Scientist: The target is UPF0213 protein SAV0488 from Staphylococcus aureus: MDSHFVYIVKCSDGSLYTGYAKDVNARVEKHNRGQGAKYTKVRRPVHLVYQEMYETKSEALKREYEIKTYTRQKKLRLIKER

The starting antibody Fv, numbered sequentially along each chain, is: VH: QVQLVQSGAEVKKPGASVKVSCKAFGYTSTDYYMHWVRQAPGQGLEWVGWIYPKSGRANYAQKFQGRVTMTRDTSISTAYMELSRLRSDDTAVYYCARGKGPGGNFTAFAYWGQGTMVTVSS VL: DIQMTQSPSSVSASVGDRVTIACRASQSVYTFLNWYQQRPGKAPQLLIYAADNLQSGVPSRFSGSGSGTDFTLTINSLQPEDFATYYCQQSLSLSSTFGGGTKLEIK

This is the structural model for those sequences.
Amino acid sequence: MDSHFVYIVKCSDGSLYTGYAKDVNARVEKHNRGQGAKYTKVRRPVHLVYQEMYETKSEALKREYEIKTYTRQKKLRLIKER
Amino acid sequence: QVQLVQSGAEVKKPGASVKVSCKAFGYTSTDYYMHWVRQAPGQGLEWVGWIYPKSGRANYAQKFQGRVTMTRDTSISTAYMELSRLRSDDTAVYYCARGKGPGGNFTAFAYWGQGTMVTVSS
Amino acid sequence: DIQMTQSPSSVSASVGDRVTIACRASQSVYTFLNWYQQRPGKAPQLLIYAADNLQSGVPSRFSGSGSGTDFTLTINSLQPEDFATYYCQQSLSLSSTFGGGTKLEIK
Repeated sequence: MDSHFVYIVKCSDGSLYTGYAKDVNARVEKHNRGQGAKYTKVRRPVHLVYQEMYETKSEALKREYEIKTYTRQKKLRLIKER
Repeated sequence: QVQLVQSGAEVKKPGASVKVSCKAFGYTSTDYYMHWVRQAPGQGLEWVGWIYPKSGRANYAQKFQGRVTMTRDTSISTAYMELSRLRSDDTAVYYCARGKGPGGNFTAFAYWGQGTMVTVSS
Repeated sequence: DIQMTQSPSSVSASVGDRVTIACRASQSVYTFLNWYQQRPGKAPQLLIYAADNLQSGVPSRFSGSGSGTDFTLTINSLQPEDFATYYCQQSLSLSSTFGGGTKLEIK
């Protein structure tokens, strides 16, 4: 089964970071090792607060782009409805 | 108003198959994953699997692989669960359930069907 | 699969008591942990989602807490209608799993 995830982590400063992964747990661990992204490296620890699964990479990447355009309040609304 | 309405009780003999339906009302059925959960008499809840009606893709608990098939008919907003090679320990109430949110996130199950009793006896 | 373990399997309590029910996951589920109430002969009903969020229409005497692997459902001031079985469920994985349930009996 091929699965593609869009996720949101909450960083140590309370900021939200949106990403893509095939294995969300492995990706969150990578962020916390300082090997994920520049943004999260300096805002560790991060923890998973939201995820969505898509059947294709294209769908997931389109959704990631869409969520990255959201305001903080819109992201928080999305997280609360999980 | 979201509502899930299931087909009626079934009595089956060992070795037969059963197909339970779940008709969705009050929302766009293709936007939400449909889950199936069963409960044997006096026992706990057991997740069977999900189907995504938009694609027809399904995912099953390992215990049911090879015996369960989930399908849907999007024209009548109905999901189906078929369990084959029935045995007495498949006697249970079978529920369909829908998550809180649409699409690709597996949320809490906010809406449940009324349940369908399937009895497997010789 | 992520294994969910509930304790105790049953509890007897009196109206007005505070009751706590525990749920442990075999690996972190972050806050993707939900609680259900099932009254005899009825379908389960969602009580708590995402560890600590009260579902609409659920009395405020119910609350949830925890993250990672250890979670708690609390009922403050137990009422006669709370006689039911309670289940935790993780919704992190593509393959969801339920705890074994906790039967709450009113003395």

Colleague: Every structure and outcome here comes from prediction rather than measurement.

Scientist: Which direction does affinity move with heavy Ala110Phe?

Colleague: Slightly upward, in the prediction, making this the best design so far. The alanine, in CDR-H3, has no lasting contact with the target, and the phenylalanine only grazes target Arg82. Light Phe32 meanwhile loses its contact with target Gln51, so the contacts don't readily explain the small gain.

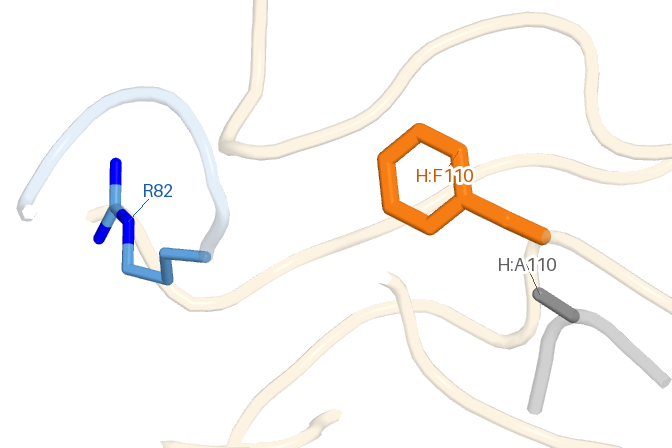
Heavy Ala110Phe beside target Arg82, with the old side chain gray, the new one orange and the target blue. In every panel, a dashed line is a polar contact in that particular model; the description keeps to bonds found in a majority of the models.

Scientist: Does heavy Phe110Asp impair binding?

Colleague: No, predicted binding is left about intact. The faint touch on target Arg82 goes, but heavy Lys100 now lies against that arginine and hydrogen-bonds to the backbone of target Lys80, while light Phe32 regains target Gln51. A ring seems unnecessary here, though the best design so far keeps it.

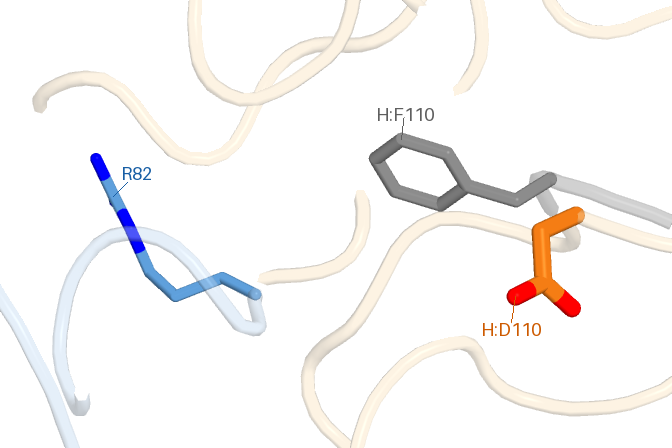
Heavy Phe110Asp, shown with target Arg82.

Scientist: Is light Phe32Asp/Ala50Glu harmful or helpful?

Colleague: Very harmful, by the prediction, and it is dropped. Light Phe32, in CDR-L1, covers target Leu48, Val49, Tyr50 and Arg82, and light Ala50, in CDR-L2, brushes that arginine. With both acids present, the antibody can't be placed reliably. Acids might seem suited to an arginine, but replacing a ring with a charge against largely nonpolar residues is probably costly. Neither swap is isolated, however.

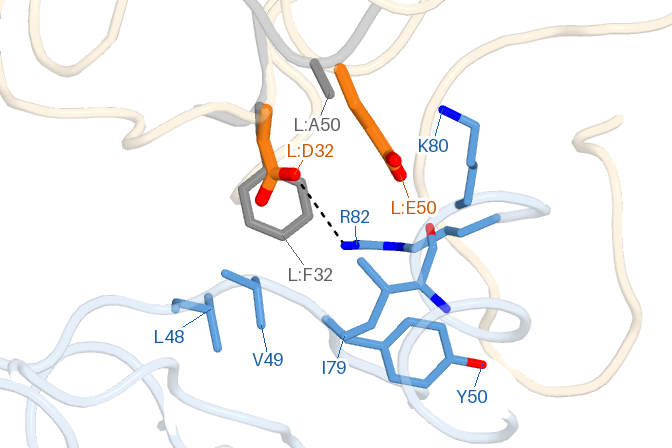
Light Phe32Asp/Ala50Glu, with target Leu48, Val49, Tyr50 and Arg82 among the residues drawn.

Scientist: How does heavy Lys100His with light Tyr30Trp compare with the best design so far?

Colleague: It probably underperforms by a wide margin, so neither swap stays. Heavy Lys100 only skims target Glu81, whereas the histidine meets target Lys80 and hydrogen-bonds to the backbone of target Arg77. In CDR-L1, tryptophan keeps the tyrosine's contacts with target Val28 and Leu48 and adds His47, but loses the hydrogen bond to target Asn25.

The whole antibody shifts, gaining a salt bridge from heavy Lys54 to target Glu59 while losing bonds to the backbones of target Asp2 and Glu81. The new contacts apparently don't compensate for that rearrangement.

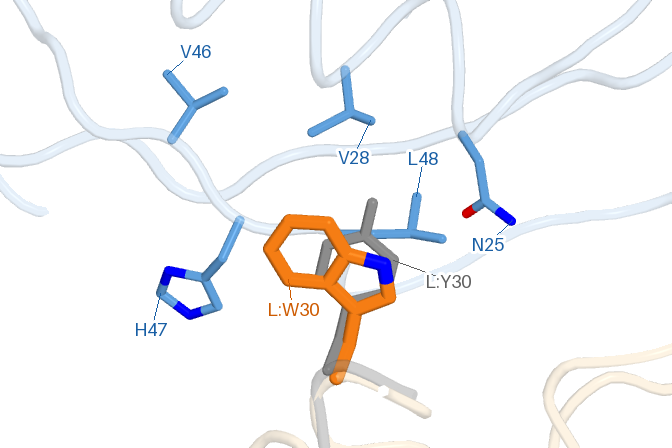
Light Tyr30Trp near target Asn25, Val28, His47 and Leu48.

Scientist: Imagine a design differing only by heavy Gly101Ser/Gly104Asn. How would its affinity compare?

Colleague: Predicted affinity is higher, and this becomes the best design so far. Both positions lie in CDR-H3. The serine hydrogen-bonds to the backbone of target Glu81, as the glycine does before it. Heavy position 104 goes from no stable contact to a hydrogen bond with target Tyr50. That bond may help, and replacing two glycines may stiffen the loop, but the credit can't be divided.

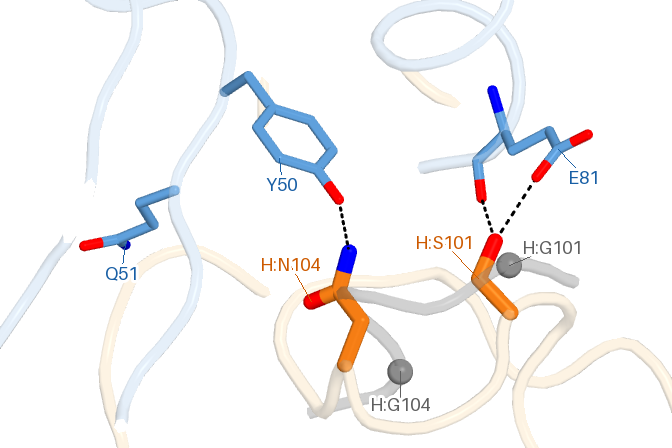
Heavy Gly101Ser/Gly104Asn with target Tyr50, Gln51 and Glu81.

Scientist: Does heavy Trp50Phe with light Tyr30Ile impair binding?

Colleague: Yes, modelled binding is badly impaired, and the pair is discarded. In CDR-H2, phenylalanine still meets target Met53, as the tryptophan does. The isoleucine, though, reaches only target Leu48, where the tyrosine also spans Val28 and His47. Heavy Arg57 loses its bond to the backbone of target Asp2 as well. Both swaps shrink a side chain, so either could leave the fit looser.

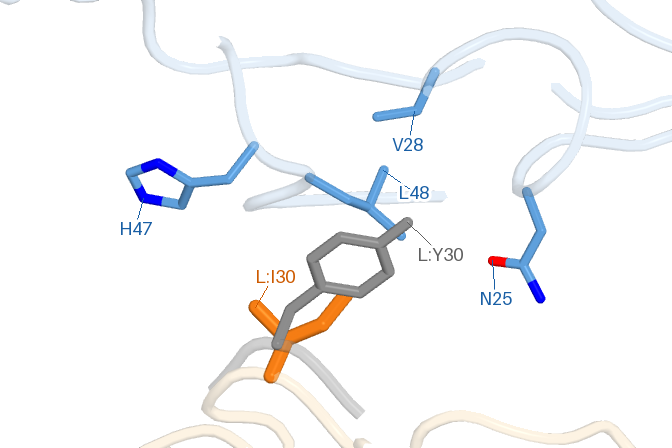
Light Tyr30Ile beside target Asn25, Val28, His47 and Leu48.

Scientist: Is light Thr31Tyr harmful or helpful?

Colleague: Harmful, according to the prediction, so threonine stays. This CDR-L1 residue hydrogen-bonds to target Arg82, while tyrosine makes only glancing contact with target Leu48, Val49 and Arg82. Neighbouring light Phe32 also comes off the arginine, although light Ala50 moves against it. Both side chains carry a hydroxyl, but the short one probably holds it at a more useful distance.

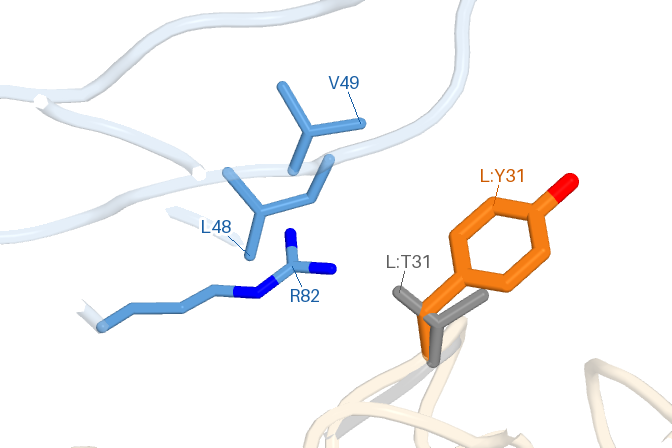
Light Thr31Tyr with target Leu48, Val49 and Arg82.

Scientist: How does heavy Phe106Tyr/Thr107Ile fare against the best design so far?

Colleague: It is expected to fall far short, and isn't kept. In CDR-H3, the phenylalanine rests against target Phe5, Gln51, Glu52 and Met53, and tyrosine loses the Phe5 contact. Isoleucine lies against target Arg82 just as threonine does. Further off, heavy Ser55 and Arg57 lose their hydrogen bonds to target Glu55, Asp2 and Ser3, though that arginine gains a salt bridge to target Glu55. The added hydroxyl may fit poorly in a greasy spot, but the isoleucine could also be responsible.

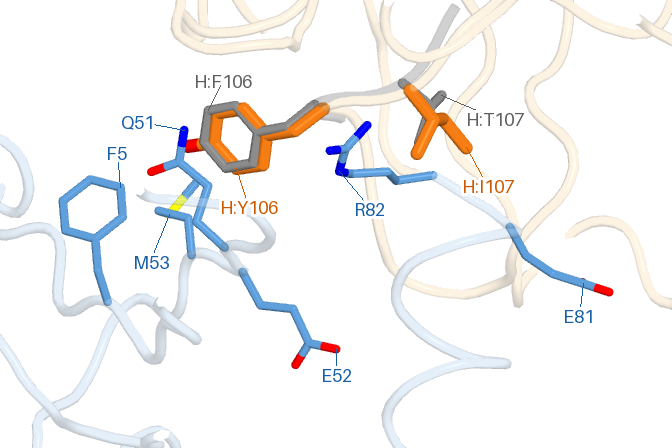
Heavy Phe106Tyr/Thr107Ile among target Phe5, Gln51, Glu52, Met53 and Arg82.

Scientist: Suppose the only swaps are heavy Asn104Val and light Tyr49Glu. How would affinity compare?

Colleague: Computed affinity is slightly lower, so both are set aside. The valine side chain can't hydrogen-bond to target Tyr50 and merely brushes that strand. In the light framework, glutamate trades the tyrosine's faint contacts with target Lys80 and Arg82 for a bond to that arginine's backbone. This gain may partly offset the lost bond.

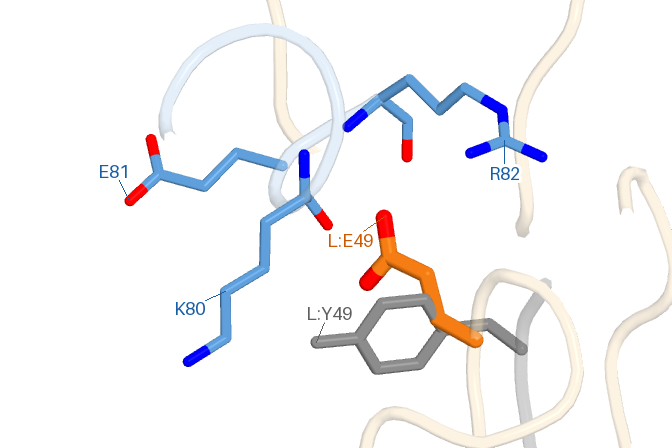
Light Tyr49Glu near target Lys80, Glu81 and Arg82.

Scientist: Which way does affinity go with light Ala50Trp?

Colleague: Downward, as modelled, and alanine stays. The alanine just reaches target Arg82, while tryptophan spreads across target Ile79, Lys80, Glu81 and Arg82. Yet light Phe32 loses its hold on the arginine, as it does with light Thr31Tyr. The bulky ring may be displacing a more useful contact than those it makes.

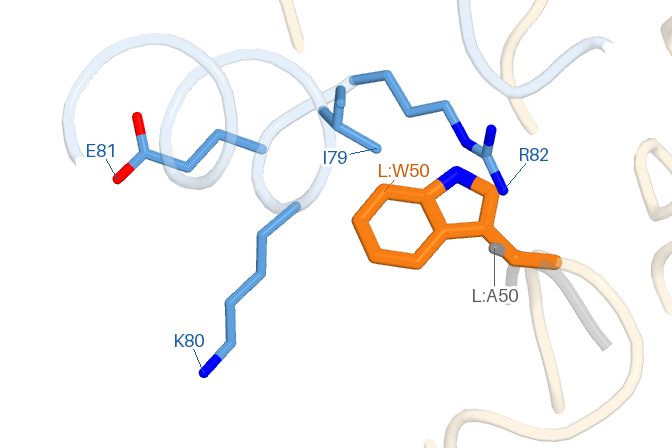
Light Ala50Trp with target Ile79, Lys80, Glu81 and Arg82.

Scientist: Does heavy Asn105Leu/Phe110Ala impair binding?

Colleague: No, it improves predicted binding and becomes the best design so far. The asparagine, in CDR-H3, has no persistent contact, and leucine lightly touches target Met53. Heavy position 110 returns to alanine, giving up its slight contact with target Arg82. Heavy Ser101 now settles against target Glu81, and light Ala50 against target Arg82. Leucine plausibly suits the nonpolar methionine, but the contact is marginal and the swaps come together.

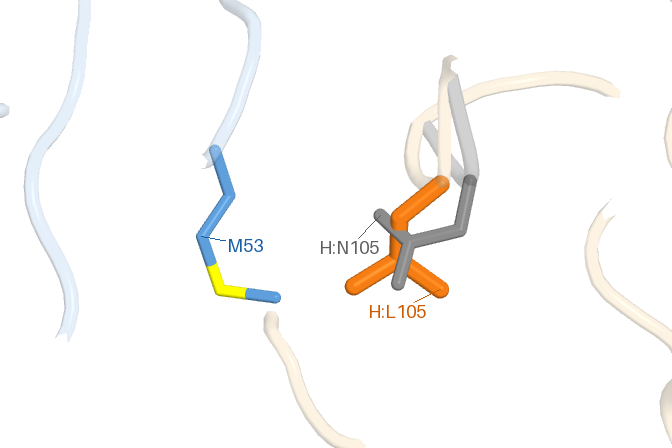
Heavy Asn105Leu beside target Met53.

Scientist: Is heavy Ala58Thr/Ala108Gly harmful or helpful?

Colleague: Neither, in the prediction, so both alanines remain. Heavy position 58, in CDR-H2, makes no regular target contact with either residue. Heavy position 108, in CDR-H3, bonds to target Arg82 backbone to backbone, which glycine also does. That probably explains why its methyl group seems dispensable.

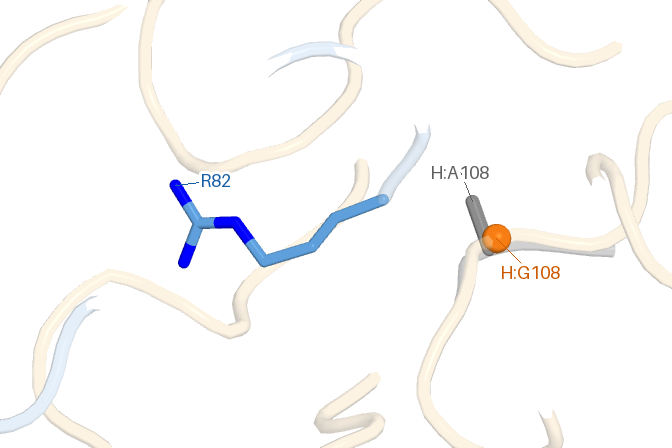
Heavy Ala108Gly with target Arg82.

Scientist: How does heavy Ser29Phe/Tyr33Phe compare with the best design so far?

Colleague: It probably matches it, and isn't carried forward. Both positions are in CDR-H1, and the first stays out of steady contact either way. At the second, phenylalanine sits more firmly against target Met53 than tyrosine does. Heavy Lys100 gains a salt bridge to target Glu81, but heavy Ser101 stops leaning on that glutamate and light Leu94 leaves target Met53. The changes may simply cancel.

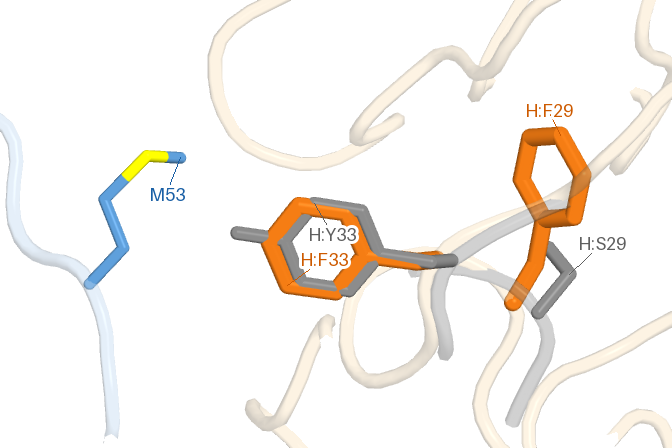
Heavy Ser29Phe/Tyr33Phe, shown with target Met53.

Scientist: Picture a design with only heavy Lys100His and light Phe32Lys added. How would its affinity compare?

Colleague: Predicted affinity is far lower, and the design is dropped. Heavy Lys100 lies along target Arg82, while histidine finds no stable partner. Light Phe32 spans target Leu48 through Gln51 plus Arg82, and lysine replaces all that with a bond to the arginine's backbone. The antibody also shifts position. Losing the ring is a plausible cause, but the histidine appears in the earlier shifted design too, so it may share the blame.

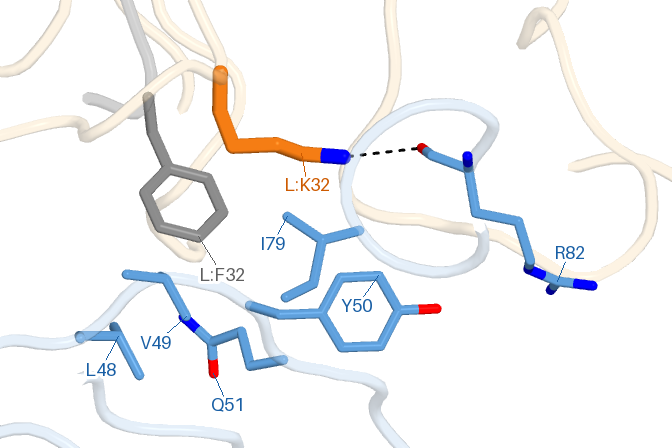
Light Phe32Lys near target Leu48, Val49, Tyr50, Gln51 and Arg82.

Scientist: Which direction does affinity move with heavy Thr107Ser?

Colleague: Nowhere much, as computed, so threonine is retained. Lacking the methyl group, serine only skims target Arg82, and heavy Ala108 loses its backbone bond to that residue. Heavy Leu105 meanwhile closes in on target Met53. Those particular arginine contacts appear to be either modest or replaceable.

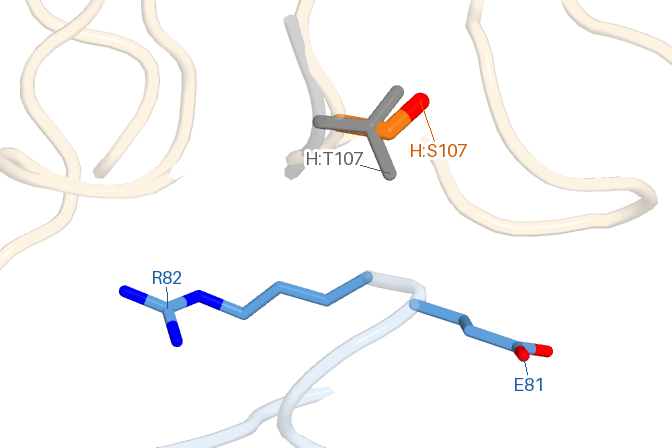
Heavy Thr107Ser with target Glu81 and Arg82.

Scientist: Does heavy Tyr33Phe with light Leu92His impair binding?

Colleague: No, expected binding is about the same, and the best design so far stands. Either ring at heavy position 33 only grazes target Met53 here. In CDR-L3, histidine keeps the leucine's backbone bond to target Gln51 and adds side-chain bonds to target Asn25 and Gln51, while light Leu94 slips off target Met53. New hydrogen bonds may bring little when the same groups must give up bonds to water.

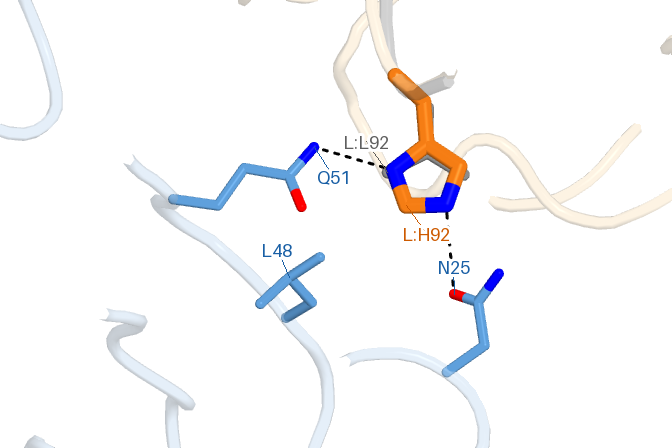
Light Leu92His beside target Asn25, Leu48 and Gln51.

Scientist: Which design is best overall?

Colleague: The one carrying heavy Gly101Ser/Gly104Asn/Asn105Leu, with heavy position 110 back at alanine and the light chain unchanged. It is predicted to be far better than the start, with a confidently modelled interface: VH: QVQLVQSGAEVKKPGASVKVSCKAFGYTSTDYYMHWVRQAPGQGLEWVGWIYPKSGRANYAQKFQGRVTMTRDTSISTAYMELSRLRSDDTAVYYCARGKSPGNLFTAFAYWGQGTMVTVSS VL: DIQMTQSPSSVSASVGDRVTIACRASQSVYTFLNWYQQRPGKAPQLLIYAADNLQSGVPSRFSGSGSGTDFTLTINSLQPEDFATYYCQQSLSLSSTFGGGTKLEIK

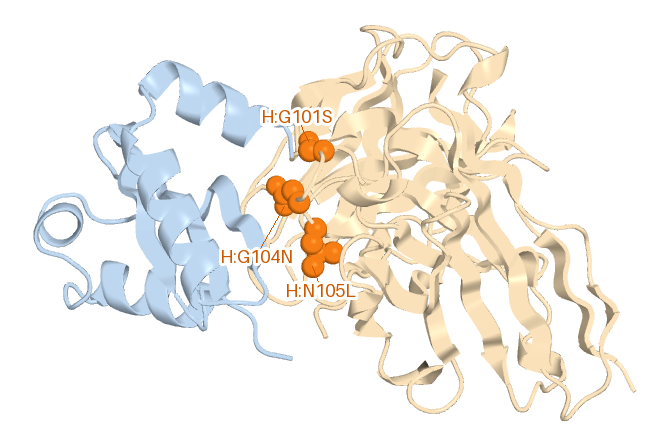
The whole final complex, with the target pale blue, the binder pale orange and the side chains that differ from the start as orange spheres.

Scientist: What does this target want from a binder?

Colleague: The predictions favor aromatic cover along the target strand from Leu48 to Met53. Light Tyr30 and Phe32 take the Leu48 end, and heavy Trp50 and Phe106 take the Met53 end. Every design altering one of those rings fares far worse, though always alongside a second swap.

Around target Arg82, they favor small residues that leave room for light Phe32, namely a hydrogen-bonding threonine at light 31 and alanine at light 50. In CDR-H3, the favored combination has serine at 101 for the backbone of target Glu81, asparagine at 104 for target Tyr50 and leucine at 105 near target Met53, with heavy Lys100 retained. Heavy Ser55 and Arg57 supply polar bonds to target Glu55, Asp2 and Ser3.

The swaps tried at heavy 29, 33, 58, 108 and 110 and light 92 appear tolerated, as does serine at heavy 107. The predictions argue against charge in place of light Phe32, large rings at light 31 or 50, and extra contacts that come at the price of shifting the antibody.